Target, a winged helix-turn-helix transcriptional regulator from Methanobrevibacter sp.: MNVNTQLNNFPIDNVVQLIRKKWVVQIINDLFFGKTRFHEFKENRPKLSNRVLSSCLKDMEENGLINRIVDRYDKKNVRYYLTEKGQALNKIIYEMAIFSVDNENYTDQTKTELKSVFREKLL

Starting nanobody: QVQLVESGGGLVQPGGSLRLSCAASRSTVSIIMMGWYRQAPGKERESVASHNNFGFTDYADSVKGRFTISRDNAKNTVYLQMNSLKPEDTAVYYCTTLLDGSRELSWGQGTQVTVSS

Predicted complex (target, then binder):
């Protein structure tokens, strides 16, 4: 099987299906920035309902992007962590962030500072 | 599965310091997070500190500013620097890990920390 055949069958669609659903990219970014709790994912997102967030997190878990951990000694302590598969999206999230920064009307100093933060957290 | 070996516990006076360490055995499954729990006599275990693969840390409110967790990925080892120790910090301290794909933590055997005059 040659390279041209592999390119015609390249499963980019599989990656698109993982990240195109509403809120998935935003939650993955939150996880890279240290958020681990349900209420943290809702901060500054008034349009994100509990029902939608629960559905999104369940889907992400089923697709192998996150681990959902319930502490057996504190059942109220539910946390979410990226799996190894989820962590492998770091460069994709980084490039989306760089694109956004470059296409917004920031000062050059602000762009540099934002890009430095994303480089530190995602690379 | 992973084996965890804790060390560094002991007896210390109030205001003193201790450094706990925990080495994880090599595993075919990635370690996503390493952390510490503690259990004082007659009380339930509680989370103390955690450190994920990206360097993000989380601390219990009771230890913020006094305890620092750090990780050496090359050695699969996590450390807990405990400063300004108080009698209420007396507990068995347990090393924990989260393995990729697991729904529960793996636990070490525990190391005793006693803060007493």
């Amino acid at each position: 099987m040659n390279v041209n055949t592999q390119l015609n069958n390249f499963p980019i669609d599989n990656v698109v299906q993982l990240i195109r659903k509403k809120w998935v990219v935003q939650i993955i970014n939150d996880l890279f920035f240290g958020k681990t709790r349900f209420h943290e994912f809702k901060e500054n997102r008034p349009k994100l309902s509990n029902r939608v967030l629960s559905s999104c997190l369940k889907d992400m878990e089923e697709n192998g992007l996150i681990n959902r951990i319930v502490d057996r000694y504190d059942k109220k302590n539910v946390r979410y962590y990226l799996t190894e598969k989820g962590q492998a999206l770091n460069k994709i999230i980084y490039e989306m962030a760089i694109f956004s920064v470059d296409n917004e009307n920031y000062t050059d100093q602000t762009k540099t500072e934002l890009k430095s933060v994303f480089r530190e957290k995602l690379l | 599965q992973v084996q965890l070996v804790e060390s560094g516990g002991g007896l210390v006076q109030p205001g003193g310091s201790l450094r706990l360490s925990c080495a994880a055995s090599r595993s075919t499954v990635s370690i996503i997070m390493m952390g510490w729990y503690r259990q004082a006599p007659g009380k339930e275990r509680e989370s103390v500190a955690s450190h994920n693969n990206f360097g993000f840390t989380d601390y219990a409110d009771s230890v913020k500013g006094r305890f620092t967790i750090s990780r050496d990925n090359a050695k699969n080892t996590v450390y807990l620097q405990m400063n300004s120790l108080k009698p209420e910090d007396t507990a068995v301290y347990y090393c924990t890990t989260l393995l990729d794909g697991s729904r529960e933590l793996s636990w070490g055997q525990g190391t005793q920390v006693t803060v007493s005059s």

Residues are numbered sequentially along each chain, not by an antibody scheme. The target site combines helical residues (L31–F33, E61, E84, Q87, K121), strands (N67–I69, R79, Y81, L82) and loops, including G34, D71–Y73 and T83. All structures and binding outcomes here are computed, and none has been tested experimentally. Each design is made from, and compared with, the template, meaning the best nanobody so far.

## Design 1

F56N replaces an aromatic residue in CDR2, whose contacts are unknown because the starting nanobody cannot be placed reliably. Predicted binding is much stronger, and this becomes the template. N56 hydrogen-bonds to target K121 and the F32 backbone and rests against G34. A compact amide probably suits the exposed backbone, which a phenyl ring cannot hydrogen-bond.

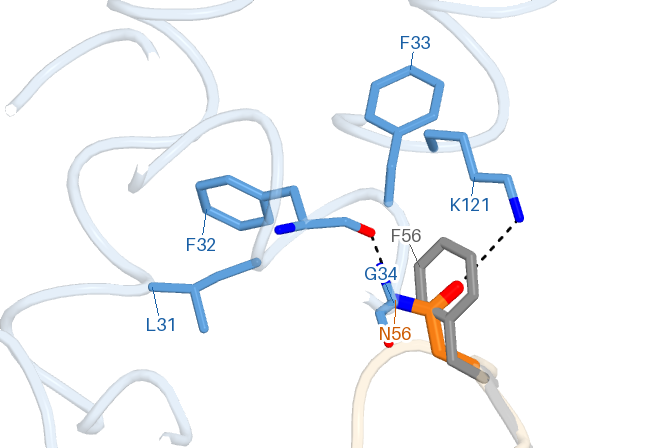
F56N near target F32, G34 and K121, with the old side chain gray, the new one orange and target residues blue. The close-ups each come from a single predicted structure, whose polar contacts are dashed; a bond that most other predictions lack is treated as absent in the text.

## Design 2

In V29L+S102L, CDR1's V29 has no consistent target contact, while CDR3's S102 grazes target N67 and I69. The pair is predicted to stabilize the complex and is kept. Neither leucine adds contacts, but binder I32 now packs on target T83 and binder Y37 engages target D74, while binder G101 loses a backbone hydrogen bond to target N67. The benefit may be indirect and cannot be assigned to either substitution.

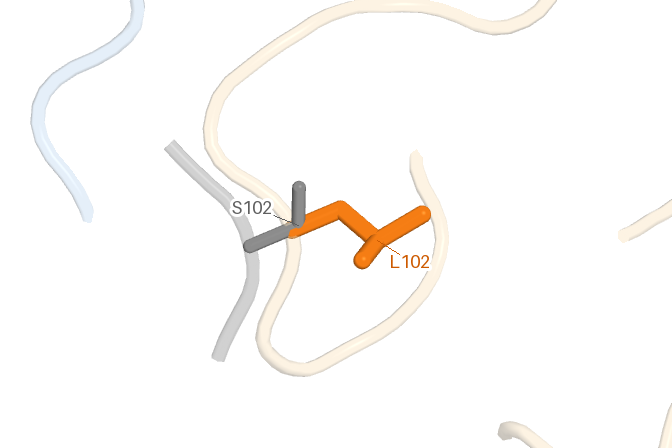
S102L, with no target residue close enough to draw.

## Design 3

D100K reverses the charge of a CDR3 aspartate that packs against target E84 and hydrogen-bonds to its backbone. The design is predicted to bind far more weakly and has no reliable pose. Although lysine removes a pairing of like charges, the aspartate's backbone hydrogen bond probably matters more.

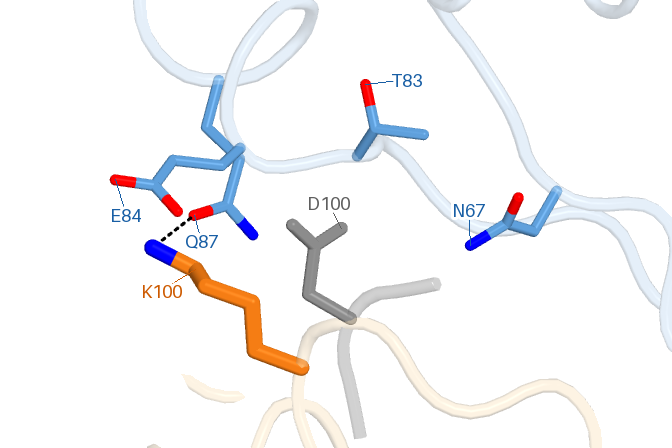
D100K near target T83, E84 and Q87.

## Design 4

E104L removes a CDR3 glutamate that forms a salt bridge with target R72 but lies near the acidic D71. Predicted binding is much weaker. The leucine only brushes target V70, apparently offering little in exchange for the acid.

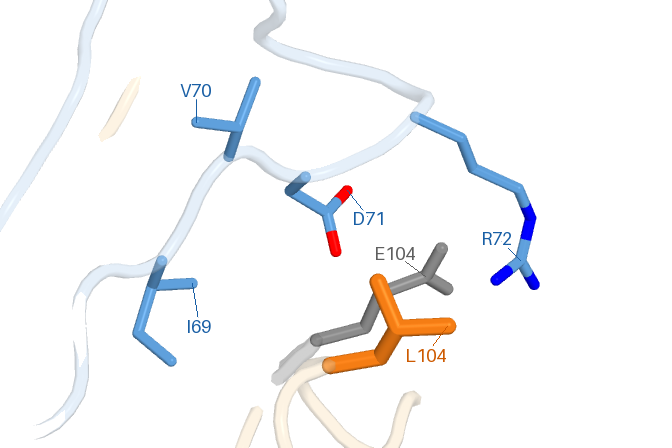
E104L beside target V70, D71 and R72.

## Design 5

S30D changes a CDR1 serine that hydrogen-bonds to target E84. It is predicted to destabilize the complex severely, leaving no dependable pose. A larger, negative side chain beside a glutamate could bring both crowding and repulsion.

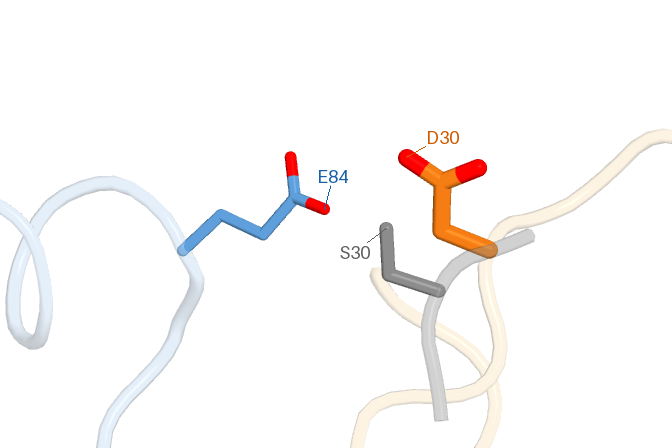
S30D beside target E84.

## Design 6

S30R gives the same partner of target E84 a positive charge. Predicted binding is far weaker, and the nanobody again cannot be placed. Since both charges fare badly, the position may lack room or tolerate charge poorly.

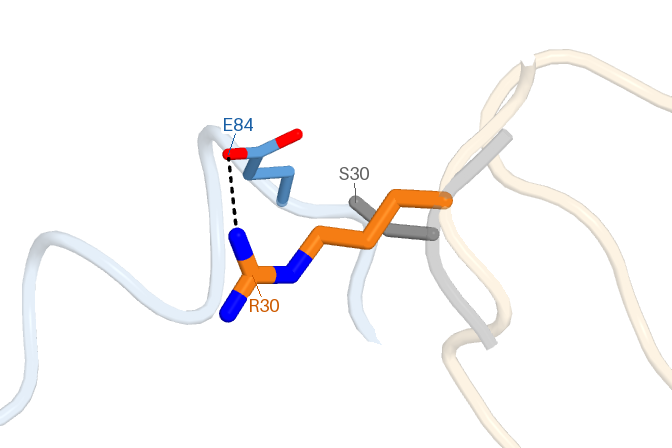
S30R beside target E84.

## Design 7

I32Q makes polar a CDR1 residue that packs on target T83. The design is predicted to bind much more weakly. The glutamine hydrogen-bonds to target Q87, which seemingly does not repay the lost nonpolar packing.

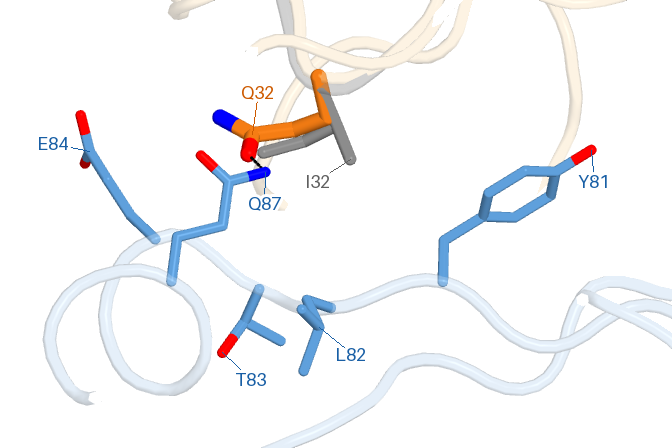
I32Q near target T83 and Q87.

## Design 8

N56Y+L102Y introduces two tyrosines. In the template, N56 hydrogen-bonds and packs with target F32 and K121 and also touches F33, while L102 skims target N67 and I69. The pair is predicted to destabilize the complex greatly, and no credible pose remains. An unsuitable ring at 56 would agree with design 1, although L102Y may contribute.

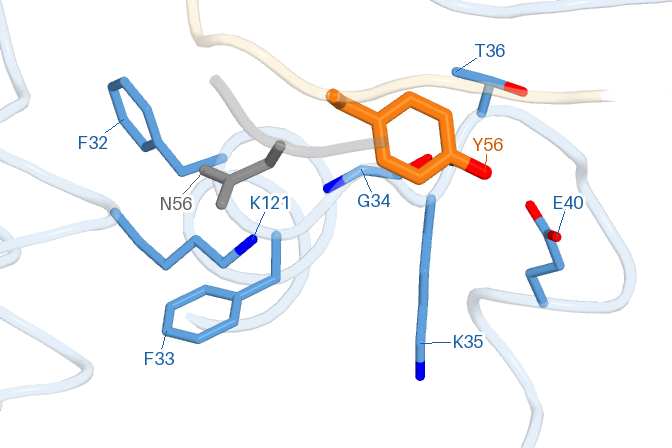
N56Y near target F32, F33, G34 and K121.

## Design 9

M33L+E104D alters a CDR1 methionine packed on target Y81 and shortens the glutamate paired with target R72. Predicted binding is stronger, and both substitutions are carried forward. L33 and D104 keep those contacts, and the acid no longer lies close to target D71. Binder Y37 switches from target D74 to D71, and binder F54 gains a backbone hydrogen bond to target K121 while leaving N90. Reduced repulsion is plausible, but the two effects are not separated.

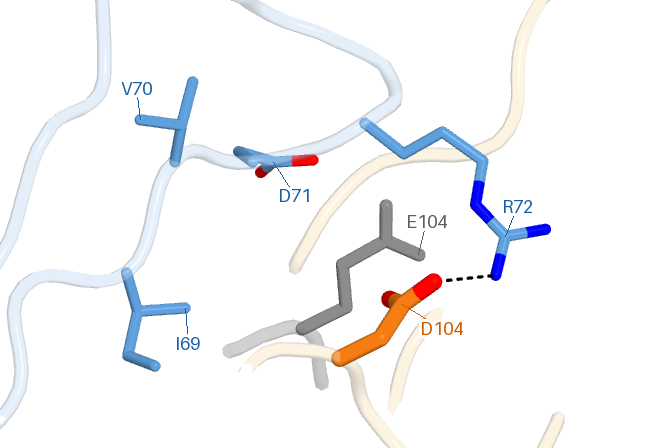
E104D beside target D71 and R72.

## Design 10

L33I+R103W changes the leucine on target Y81 and a CDR3 arginine that forms a salt bridge with target E61. This design is predicted to bind far more weakly, with no settled pose. Tryptophan cannot replace the charge pair, but isoleucine's different branching could also be responsible.

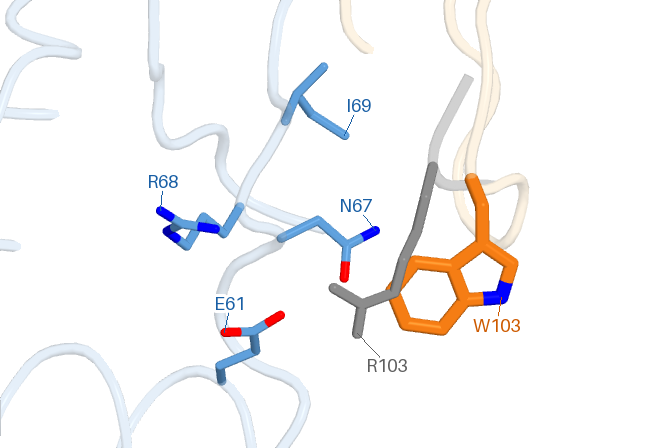
R103W, overlaid on the template's pose, near target E61 and N67–I69.

## Design 11

N56T replaces the asparagine that hydrogen-bonds to target K121 and the F32 backbone and packs on F33 and G34. Predicted binding is much weaker, and the pose becomes uncertain. Being small and polar appears insufficient: threonine probably lacks the amide's reach and its arrangement of donor and acceptor.

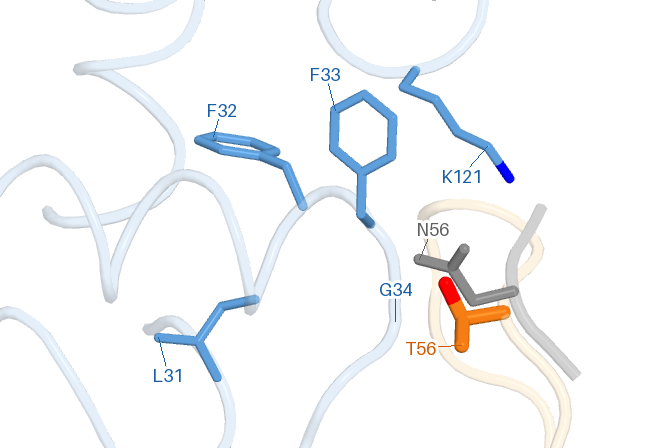
N56T near target F32, G34 and K121.

## Design 12

L33I+G55R again changes the residue on target Y81, along with a CDR2 glycine that scarcely meets target K121. The combination is predicted to destabilize the complex substantially. I33 still packs on Y81, and R55 hydrogen-bonds to the target's E120 backbone, so the contacts do not explain the loss. L33I is shared with design 10 but is never tested alone.

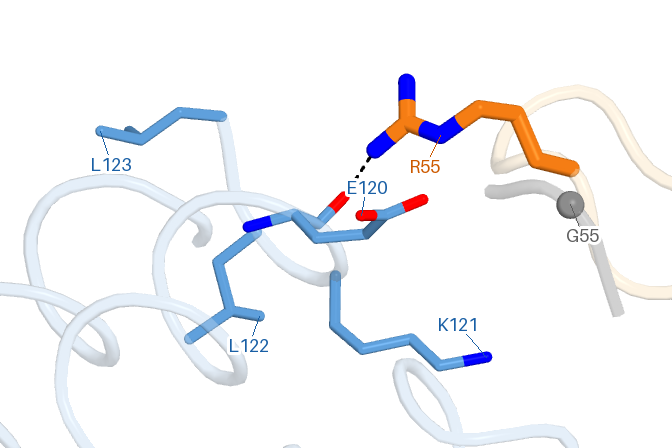
G55R near target E120 and K121.

## Design 13

I32T+N56H changes both the isoleucine on target T83 and the asparagine bonded to target F32 and K121. Predicted binding is far weaker, and no reliable placement emerges. Either could be responsible, since threonine offers less nonpolar surface and histidine has a different hydrogen-bonding geometry.

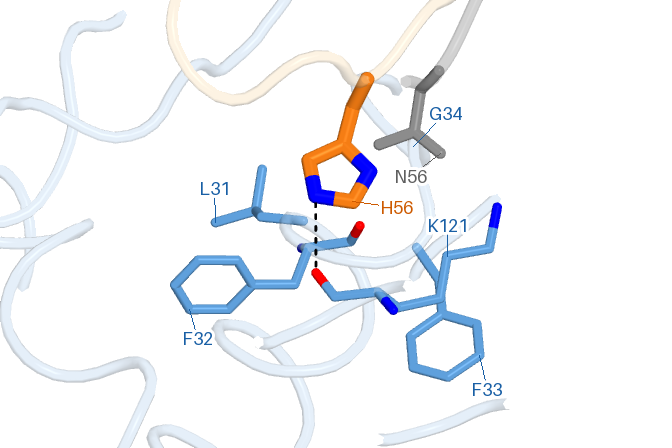
N56H near target F32, G34 and K121.

## Design 14

N52D puts a charge on a CDR2 residue in marginal contact with target L31. The design is predicted to bind more tightly and becomes the template. D52 only grazes target L31 and G34, and binder F54 stops packing on target K121, so the contacts offer no clear explanation.

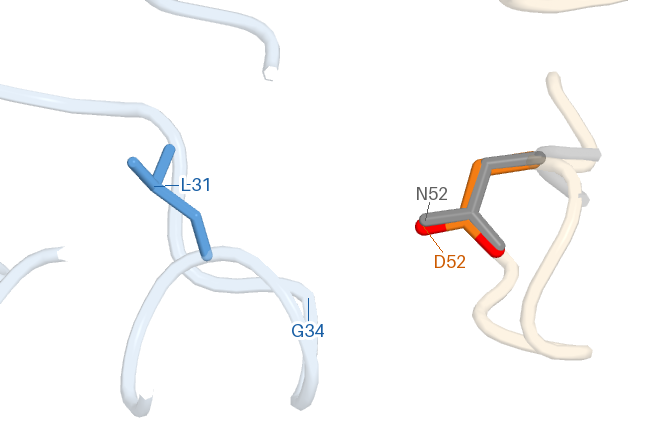
N52D near target L31 and G34.

## Design 15

S30A removes the hydroxyl that hydrogen-bonds to target E84. Predicted binding is essentially unchanged, and the template keeps its serine. Alanine packs against E84 instead. Together with designs 5 and 6, this suggests that staying small and neutral matters more than the hydrogen bond.

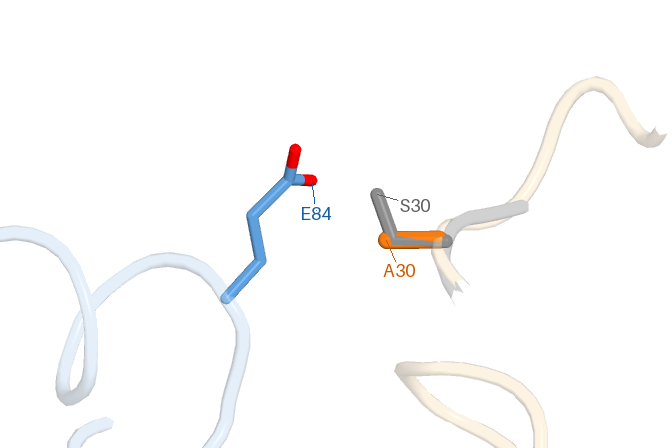
S30A beside target E84.

## Design 16

I32L+D104E reshapes the residue on target T83 and lengthens the acid, which in this template only lightly touches target R72. The design is predicted to bind more weakly. Both contacts persist, and binder R45 gains a hydrogen bond to target Y73, leaving the cause and the responsible substitution unclear.

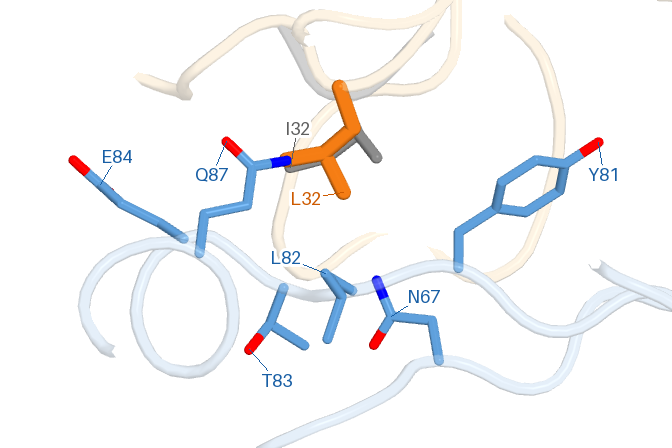
I32L near target Y81, T83 and Q87.

## What the target wants

Design 14 is the best overall, carrying V29L+M33L+N52D+F56N+S102L+E104D. It has a confidently modelled interface and much stronger predicted binding than the starting nanobody.

Final sequence: QVQLVESGGGLVQPGGSLRLSCAASRSTLSIILMGWYRQAPGKERESVASHDNFGNTDYADSVKGRFTISRDNAKNTVYLQMNSLKPEDTAVYYCTTLLDGLRDLSWGQGTQVTVSS

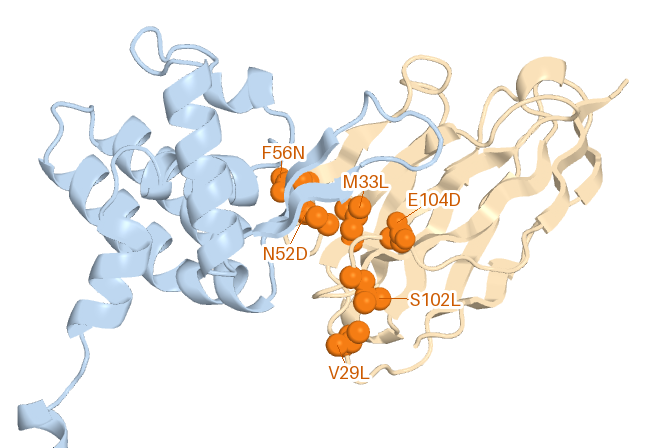
The final complex, with the target pale blue, the binder pale orange and side chains that differ from the start as orange spheres.

The predictions favor asparagine at binder position 56, hydrogen-bonding to target K121 and the F32 backbone. In CDR1, they favor a small neutral residue at 30 beside target E84, isoleucine at 32 on target T83 and, less certainly, leucine at 33 on target Y81. In CDR3, they favor aspartate at 100 against the target's E84 backbone, an acid at 104 near target R72, and probably arginine at 103 opposite target E61. Aspartate is also preferred at 52, for unclear reasons.

Other modelled contacts are never probed by substitution. Binder Y37, R45 and W107 pack on target Y73, binder N53 and F54 meet target Q87, binder D58 pairs with target R79, and binder L98 lies on target I69 and Y81.

The predictions argue against rings or threonine at binder position 56, either charge at 30, polar residues at 32, lysine at 100 and leucine at 104. A new hydrogen bond or a seemingly complementary charge does not by itself improve predicted binding at this site.